User: How can an antibody grip a site that mixes a helix bearing acidic and hydrophobic side chains with a strand offering backbone hydrogen bonds? The target is a cytoplasmic protein from Gammaproteobacteria.

Target sequence: MSMYRLVVRRHGRLLGHFDTDVPGALAVVQEIAELLAGGESIELSLQAAEDERRWLETGPDGMRVIGREPIFRTLS

Starting antibody Fv: VH: QVQLQESGPGLVKPSETLSLTCTVSGFSISRYRWSWIRQPPGKGLEWIGYIFGNGNRNFHSPLKSRVTISVDTSKNQFSLKLSSVTAADTAVYYCAKDSVKLTVDQDGVWVIDYWGQGTLVTVSS VL: DIQMTQSPSSLSASVGDRVTITCRASENIHNYLAWYQQKQGKAPKLLLYAADTLEDGVPSRFSGSGSGTDYTLTISSLQPEDFATYFCQHSLSLPWTFGQGTKLEIK

Here is the predicted structure of the unmutated complex.
Amino acid sequence: MSMYRLVVRRHGRLLGHFDTDVPGALAVVQEIAELLAGGESIELSLQAAEDERRWLETGPDGMRVIGREPIFRTLS
Amino acid sequence: QVQLQESGPGLVKPSETLSLTCTVSGFSISRYRWSWIRQPPGKGLEWIGYIFGNGNRNFHSPLKSRVTISVDTSKNQFSLKLSSVTAADTAVYYCAKDSVKLTVDQDGVWVIDYWGQGTLVTVSS
Amino acid sequence: DIQMTQSPSSLSASVGDRVTITCRASENIHNYLAWYQQKQGKAPKLLLYAADTLEDGVPSRFSGSGSGTDYTLTISSLQPEDFATYFCQHSLSLPWTFGQGTKLEIK
């Protein structure tokens, strides 16, 4: 699974993150990181998601997946 | 393909200003960070400084008060000027592209991943 | 400024040998270390970054290790094309500084 999270901090303070699972996700993250790296005191780190949380629905054809959410390490 | 090419006079007289230009192809200069590095003949590498292509931030060594680095986005070029040169400034000068490298579960780190061919500048009377 | 000291300054080795080059920083650089290879008459080429991460396209015979102030570059089985000068460089803080280089000659 190629799901990545770019975590953005400034002076250790979490500003947010950018998540992507598109084809070539690592290259996309690298491009975004290059754009952000010019910011004052920006600190960037990368996480990979290797699991996902799924939501299921019961219907006439049985169980099916109706939603997915990647699992990343908890941000502090 | 990314290509960086240094240009400028190969011979500079003492006390004058060394002036070099790096022409960049394959990347828009305004999006990235760019460095100058030099290497005296037969010796090691010395990082001179960098500039962000959008011109917002730059840094050069405090010991190199003679250094000016600038960018010209219309020509996709960045430049080095080194004033009051002496024979000690004779070196191969490289322009380079910096990049942030990302590793899972680690902070991103800056590296110098694309280098020009280098151009020798000799300081001589 | 952080000073980087490489050892040895030069060495000769045979094809197939295991080669180790060391780099010592004047203070803890927290794995903010890169290694570069420079062949005669050419610009340096990035080999490793973050102390132990290979740049894309670099042969797996190259590896890095270390922490704190002491770092090593290892070539597990020396090849003829590995004749070059090797530089370490810290990126913890500005200014960036390089080691003085290690010249590797192949017998």

Expert: It has to complement charge, shape and backbone together. Initially, heavy R31 pairs with target E31, while heavy CDR-H3 lays L102 between helix and strand and hydrogen-bonds to the backbone of target L44 and L46. Numbering is sequential along each chain. All structures and binding effects here come from calculation, not experiment.

User: What does heavy Q106S do?

Expert: It is predicted to be tolerated, with no gain, so the parent sequence stays. The glutamine only grazes target L44, S45 and L46, and the mutant cannot be placed reliably enough to read its contacts.

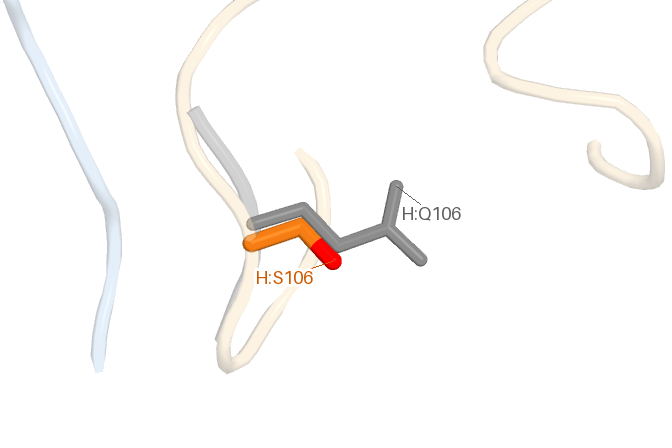
Heavy Q106S, with no target residue near enough to draw; close-ups show old side chains gray, new ones orange and target residues blue. Here and below, any dashes link polar atoms that lie close in one sampled model; the description keeps to bonds found in a majority of the models.

User: And heavy F52N, T103K and V104L?

Expert: The calculation is indifferent, and they are not kept. Heavy N52 trades ring packing on target A37 and G38 for a hydrogen bond to the G38 backbone. Heavy L104 adds target Q47 to its contacts, while heavy K103 stays peripheral. Gains and losses may cancel.

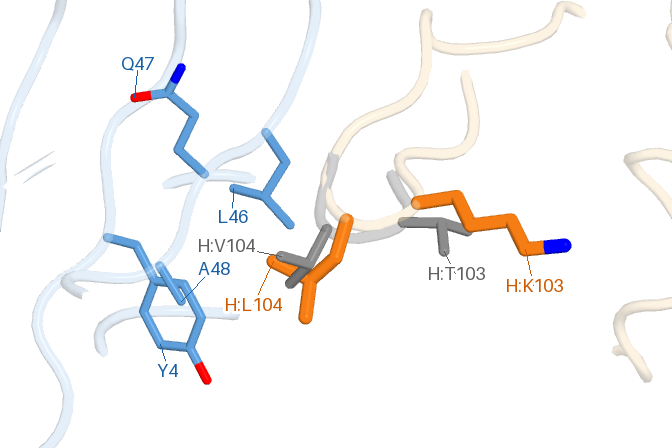
Heavy V104L and T103K beside target L46, Q47 and A48.

User: What about heavy F52Q, D98T and V104A?

Expert: This mutant is predicted to diminish binding and is dropped. Its position is uncertain, but removing the ring against the target helix and shrinking the valine against target L46 and A48 plausibly costs hydrophobic contact.

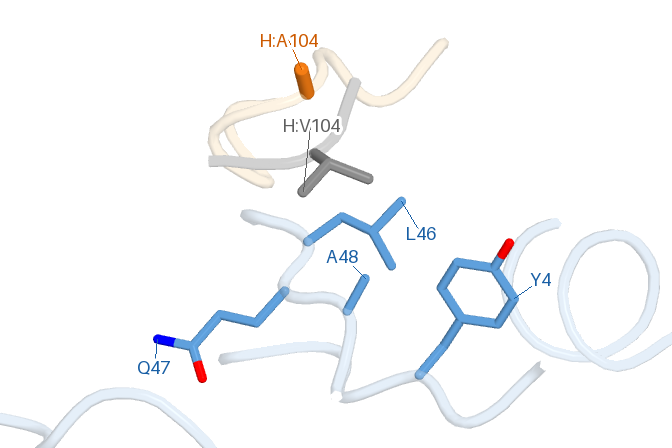
Heavy V104A, laid onto the parent's pose, near target L46, Q47 and A48.

User: How does heavy G108A fare?

Expert: It is predicted to boost binding and becomes the parent sequence. The alanine keeps glycine's backbone hydrogen bond with target L44 and also packs against that residue. Its methyl probably fills a little space and may steady the loop.

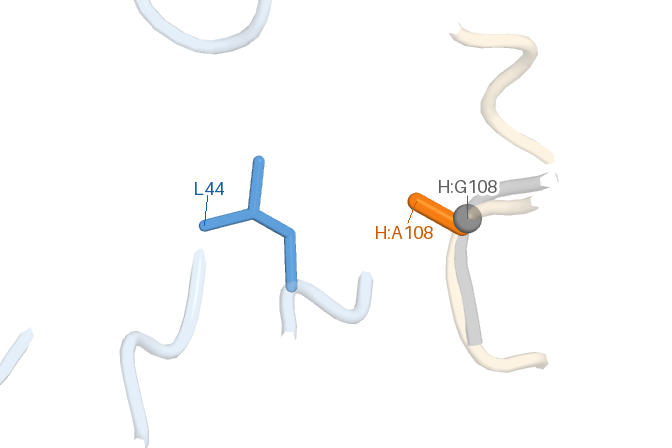
Heavy G108A beside target L44.

User: What about heavy W110Q with light Y32K?

Expert: The pair is favored by the calculation and carried forward. Heavy Q110 gives up most of tryptophan's contact with target A37, and light position 32 has no steady contact either way. Elsewhere, heavy S99 hydrogen-bonds to target E34, heavy F52 meets target L35, and heavy R31 regains its bridge to target E31. The antibody may sit better on the helix, though neither substitution can be credited alone.

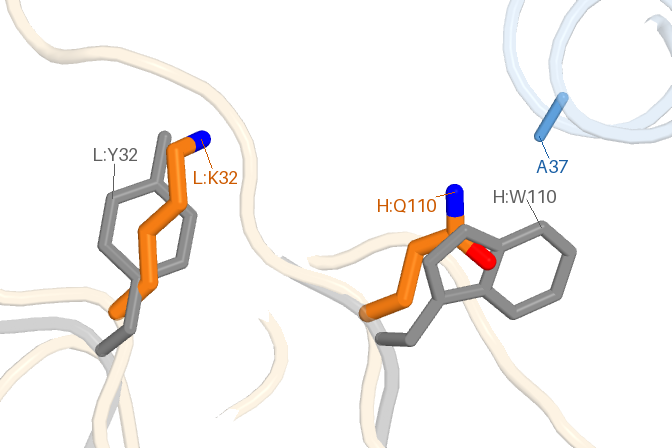
Heavy W110Q and light Y32K, with target A37.

User: And heavy N58H?

Expert: It is predicted to be neutral and is left out. Neither side chain contacts the target consistently.

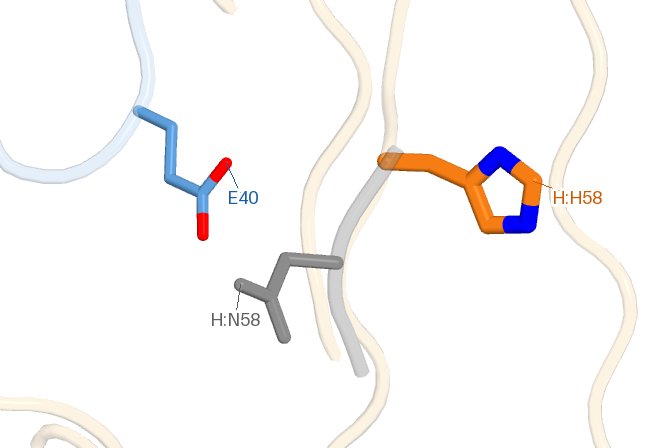
Heavy N58H near target E40.

User: What happens with heavy R33I, L102Q and V104W?

Expert: They are predicted to be severely damaging and are discarded. No reliable binding geometry emerges. In the parent, heavy R33 hydrogen-bonds to the target A37 backbone, which an isoleucine side chain cannot do. Glutamine would bring polarity among target V29, A33 and L46, and tryptophan might crowd the strand.

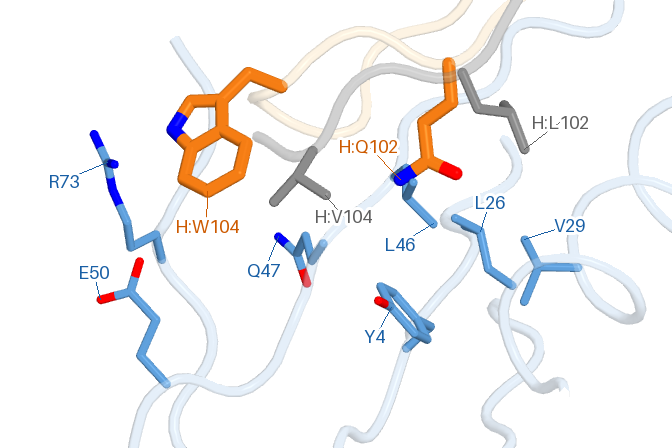
Heavy L102Q and V104W, laid onto the parent's pose, near target V29, L46 and R73.

User: How about heavy T103I and Q106S with light H30S?

Expert: These are predicted to be advantageous, and all join the parent sequence. Heavy S106 retains the backbone bond with target L46, heavy I103 just brushes that residue, and light position 30 stays off the target. Heavy D107 gains a hydrogen bond to target S45, which may outweigh contacts lost elsewhere, including heavy S99's bond to target E34. Q106S alone was neutral earlier, so its share is unclear.

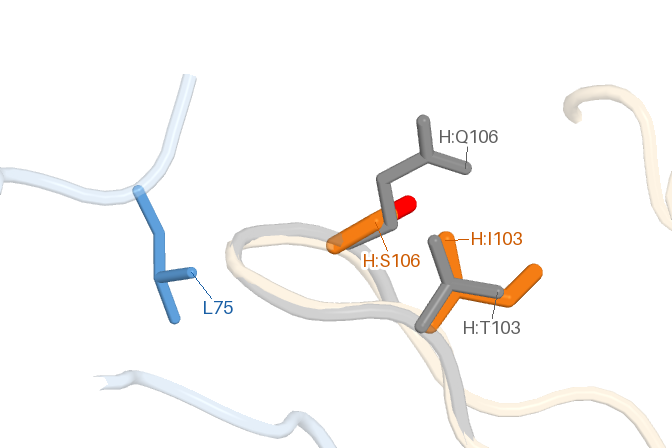
Heavy Q106S and T103I, with target L75.

User: And heavy N56T, S106T and Q110T?

Expert: The calculation disfavors them, so the parent stands. Heavy T106 loses the backbone bond with target L46, and heavy D107 releases target S45. Threonine's branch may disturb the strand pairing, although heavy T110 also loses a faint contact with target A37. Heavy position 56 remains unengaged.

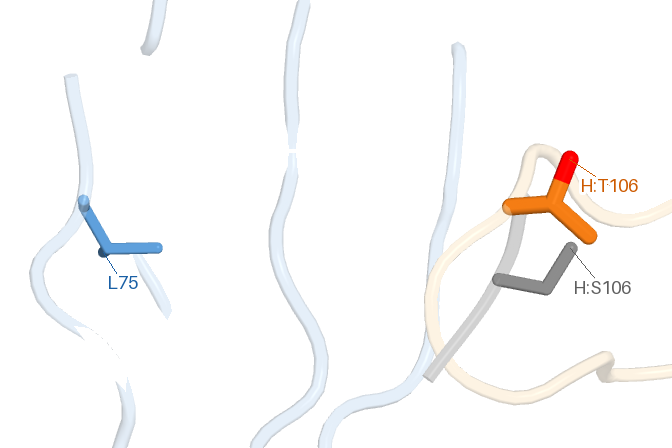
Heavy S106T near target L75.

User: What do heavy Y32K, N56Y and D105M do?

Expert: They are predicted to diminish binding sharply and are not kept. Heavy M105 preserves the backbone bond with target L46 and packs on target R73, T74 and L75, but cannot replace aspartate's salt bridge to R73. Heavy K32 hardly reaches target E34, where tyrosine packed, and heavy Y56 makes no steady contact. The lost bridge and ring are likely causes, along with heavy D107's lost bond to target S45.

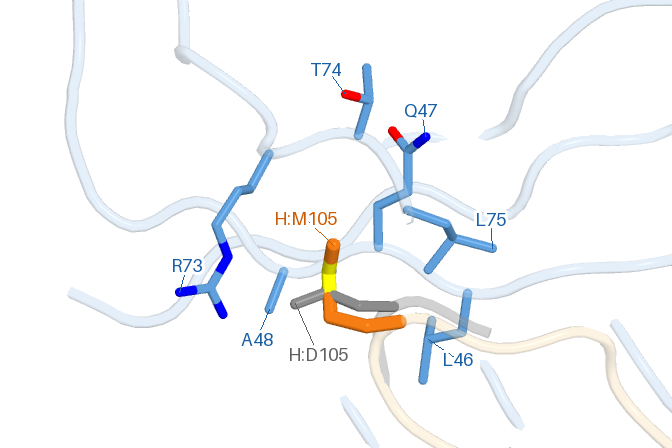
Heavy D105M beside target L46, R73, T74 and L75.

User: What about light S91T?

Expert: It is predicted to be tolerated without benefit, leaving the parent unchanged. Neither residue engages the target at this CDR-L3 position.

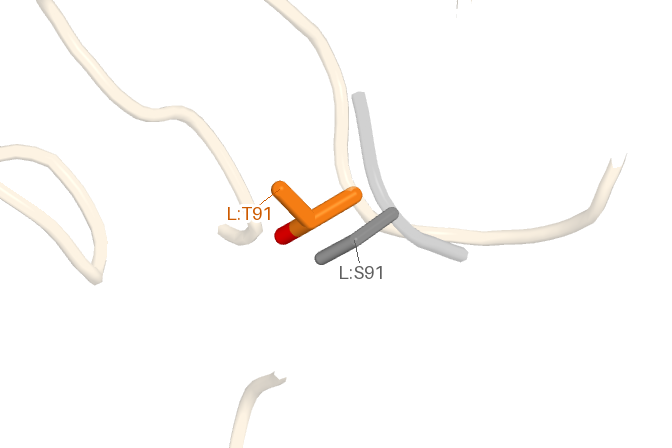
Light S91T, with no target residue near enough to draw.

User: And heavy N54S with D98L?

Expert: Predicted binding is about the same, so neither is adopted here. Heavy position 54 stays off the target, and heavy L98 skims target E34 as aspartate did. Heavy R33 swaps its hydrogen bond to target A37 for packing, while heavy Y50 bonds to the target G38 backbone, apparently an even exchange.

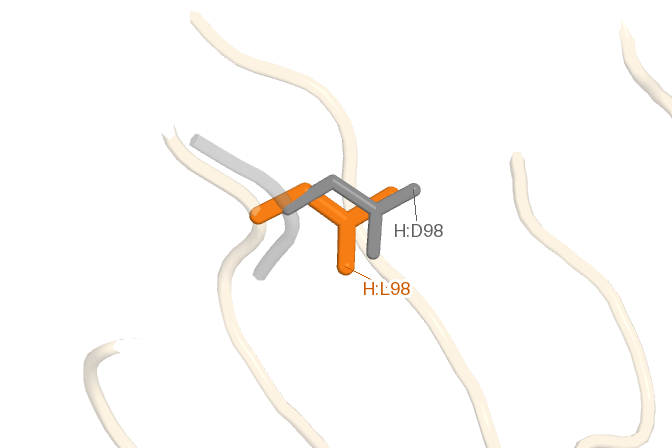
Heavy D98L, with no target residue near enough to draw.

User: How do heavy R33E, F52Y and I103L fare?

Expert: This mutant is strongly disfavored by the calculation and set aside. Its placement is unreliable, but replacing a positive charge with a negative one near target E34 could cause repulsion. The tyrosine hydroxyl and the change at peripheral heavy position 103 cannot be judged separately.

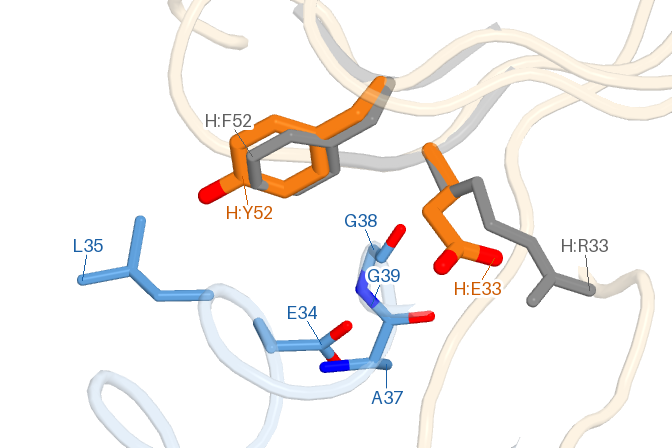
Heavy F52Y and R33E, laid onto the parent's pose, near target E34, L35, A37 and G38.

User: What about heavy D98L with light T53I and W96Y?

Expert: The combination is predicted to boost binding and becomes the parent sequence. Heavy L98 still only skims target E34, and neither light position makes steady contact. However, heavy R33 exchanges its bond to the target A37 backbone for a salt bridge with target E34 and packing on A37 and G38. Removing the aspartate may help, but D98L was neutral alongside heavy N54S, so the light substitutions may contribute indirectly.

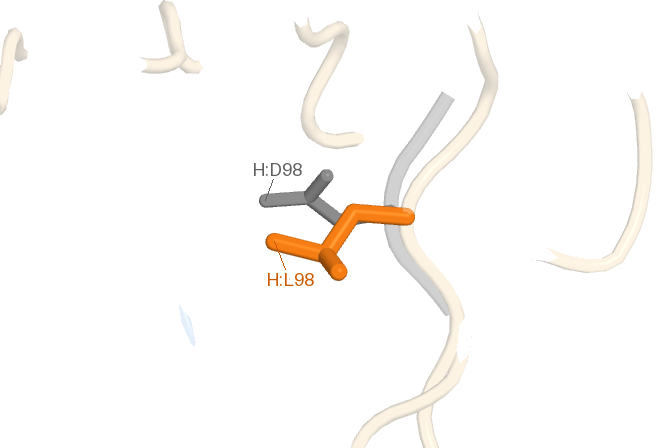
Heavy D98L, with no target residue near enough to draw.

User: And heavy A108G?

Expert: The reversion is predicted to be damaging, so alanine stays. Glycine keeps the backbone bond with target L44 but loses the packing. The loop's contacts also shift, with heavy I103 replacing S106 in bonding to target L46. Both directions of this swap suggest the methyl helps seat the loop.

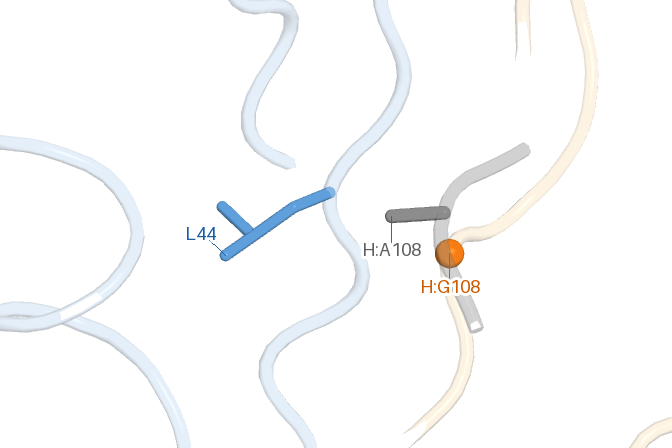
Heavy A108G beside target L44.

User: What happens with heavy Y32F, R33P and D107P?

Expert: They are predicted to diminish binding and are dropped. Heavy P33 loses arginine's bridge to target E34, heavy F32 retains little contact with that glutamate, and heavy P107 loses the hydrogen bond to target S45. Heavy R31 switches from target E31 to E34, apparently without making up the difference.

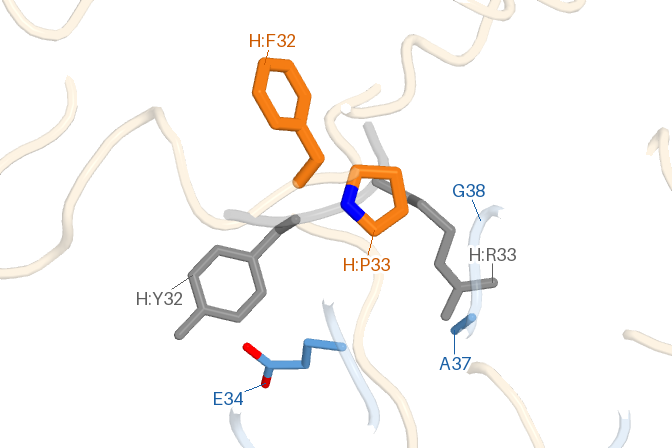
Heavy R33P and Y32F near target E34, A37 and G38.

User: How about heavy R33V, L102M and S106Y?

Expert: The calculation heavily disfavors them, and the parent stands. Heavy V33 cannot bridge to target E34. Heavy M102 trades target V29 and Q30 for L6 and L46, while heavy Y106 loses the backbone bond with target L46 and heavy D107 releases target S45. Weakening both helix and strand contacts may explain the large drop.

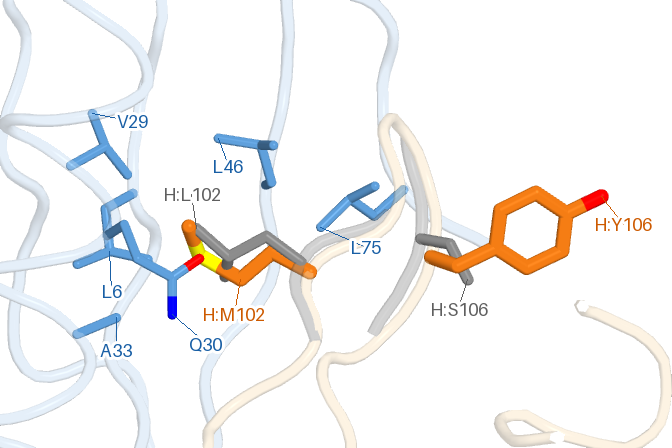
Heavy L102M and S106Y with target L6, V29, A33, L46 and L75.

User: And heavy R31G, F52K and S106T?

Expert: They are predicted to be damaging and are not adopted. Heavy G31 forfeits the bridge to target E31. Heavy K52 replaces ring packing with hydrogen bonds to the backbone of target L35 and A37. Heavy T106 again loses the bond with target L46, and heavy D107 its bond to target S45, though threonine is never tested alone.

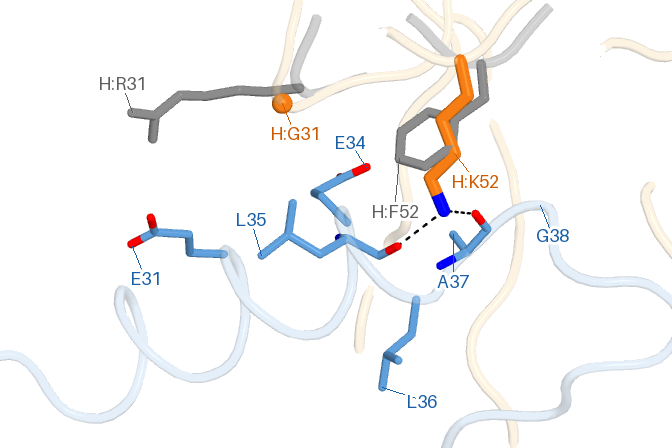
Heavy F52K and R31G near target E31, L35, A37 and G38.

User: Which design comes out best overall?

Expert: It carries heavy D98L, T103I, Q106S, G108A and W110Q, with light H30S, Y32K, T53I and W96Y. It is predicted to bind far better than the start, with a confidently modelled interface.

Final Fv: VH: QVQLQESGPGLVKPSETLSLTCTVSGFSISRYRWSWIRQPPGKGLEWIGYIFGNGNRNFHSPLKSRVTISVDTSKNQFSLKLSSVTAADTAVYYCAKLSVKLIVDSDAVQVIDYWGQGTLVTVSS VL: DIQMTQSPSSLSASVGDRVTITCRASENISNKLAWYQQKQGKAPKLLLYAADILEDGVPSRFSGSGSGTDYTLTISSLQPEDFATYFCQHSLSLPYTFGQGTKLEIK

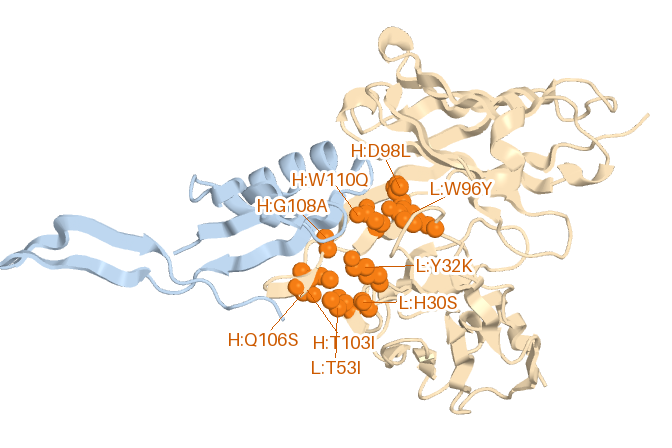
The final complex, with the target pale blue, the antibody pale orange and side chains that differ from the start as orange spheres.

User: What does this target want from a binder?

Expert: The predictions favor a heavy chain that holds helix and strand together. On the helix, they favor arginines at heavy 31 and 33 for target E31 and E34, aromatic rings at heavy 32 and 52, and hydrophobic heavy V100 and L102 around target A33.

Along the strand, they favor backbone pairing with target L44 and L46, supported by valine at heavy 104, serine at 106 and alanine at 108. Heavy D105 supplies a negative charge for target R73, and heavy D107 a hydrogen bond to target S45.

They disfavor mutants that remove those salt bridges, make heavy 102 polar, put threonine or tyrosine at heavy 106, or return heavy 108 to glycine. Only the preference for alanine at 108 rests on isolated substitutions; the rest is inferred from contacts and combined changes.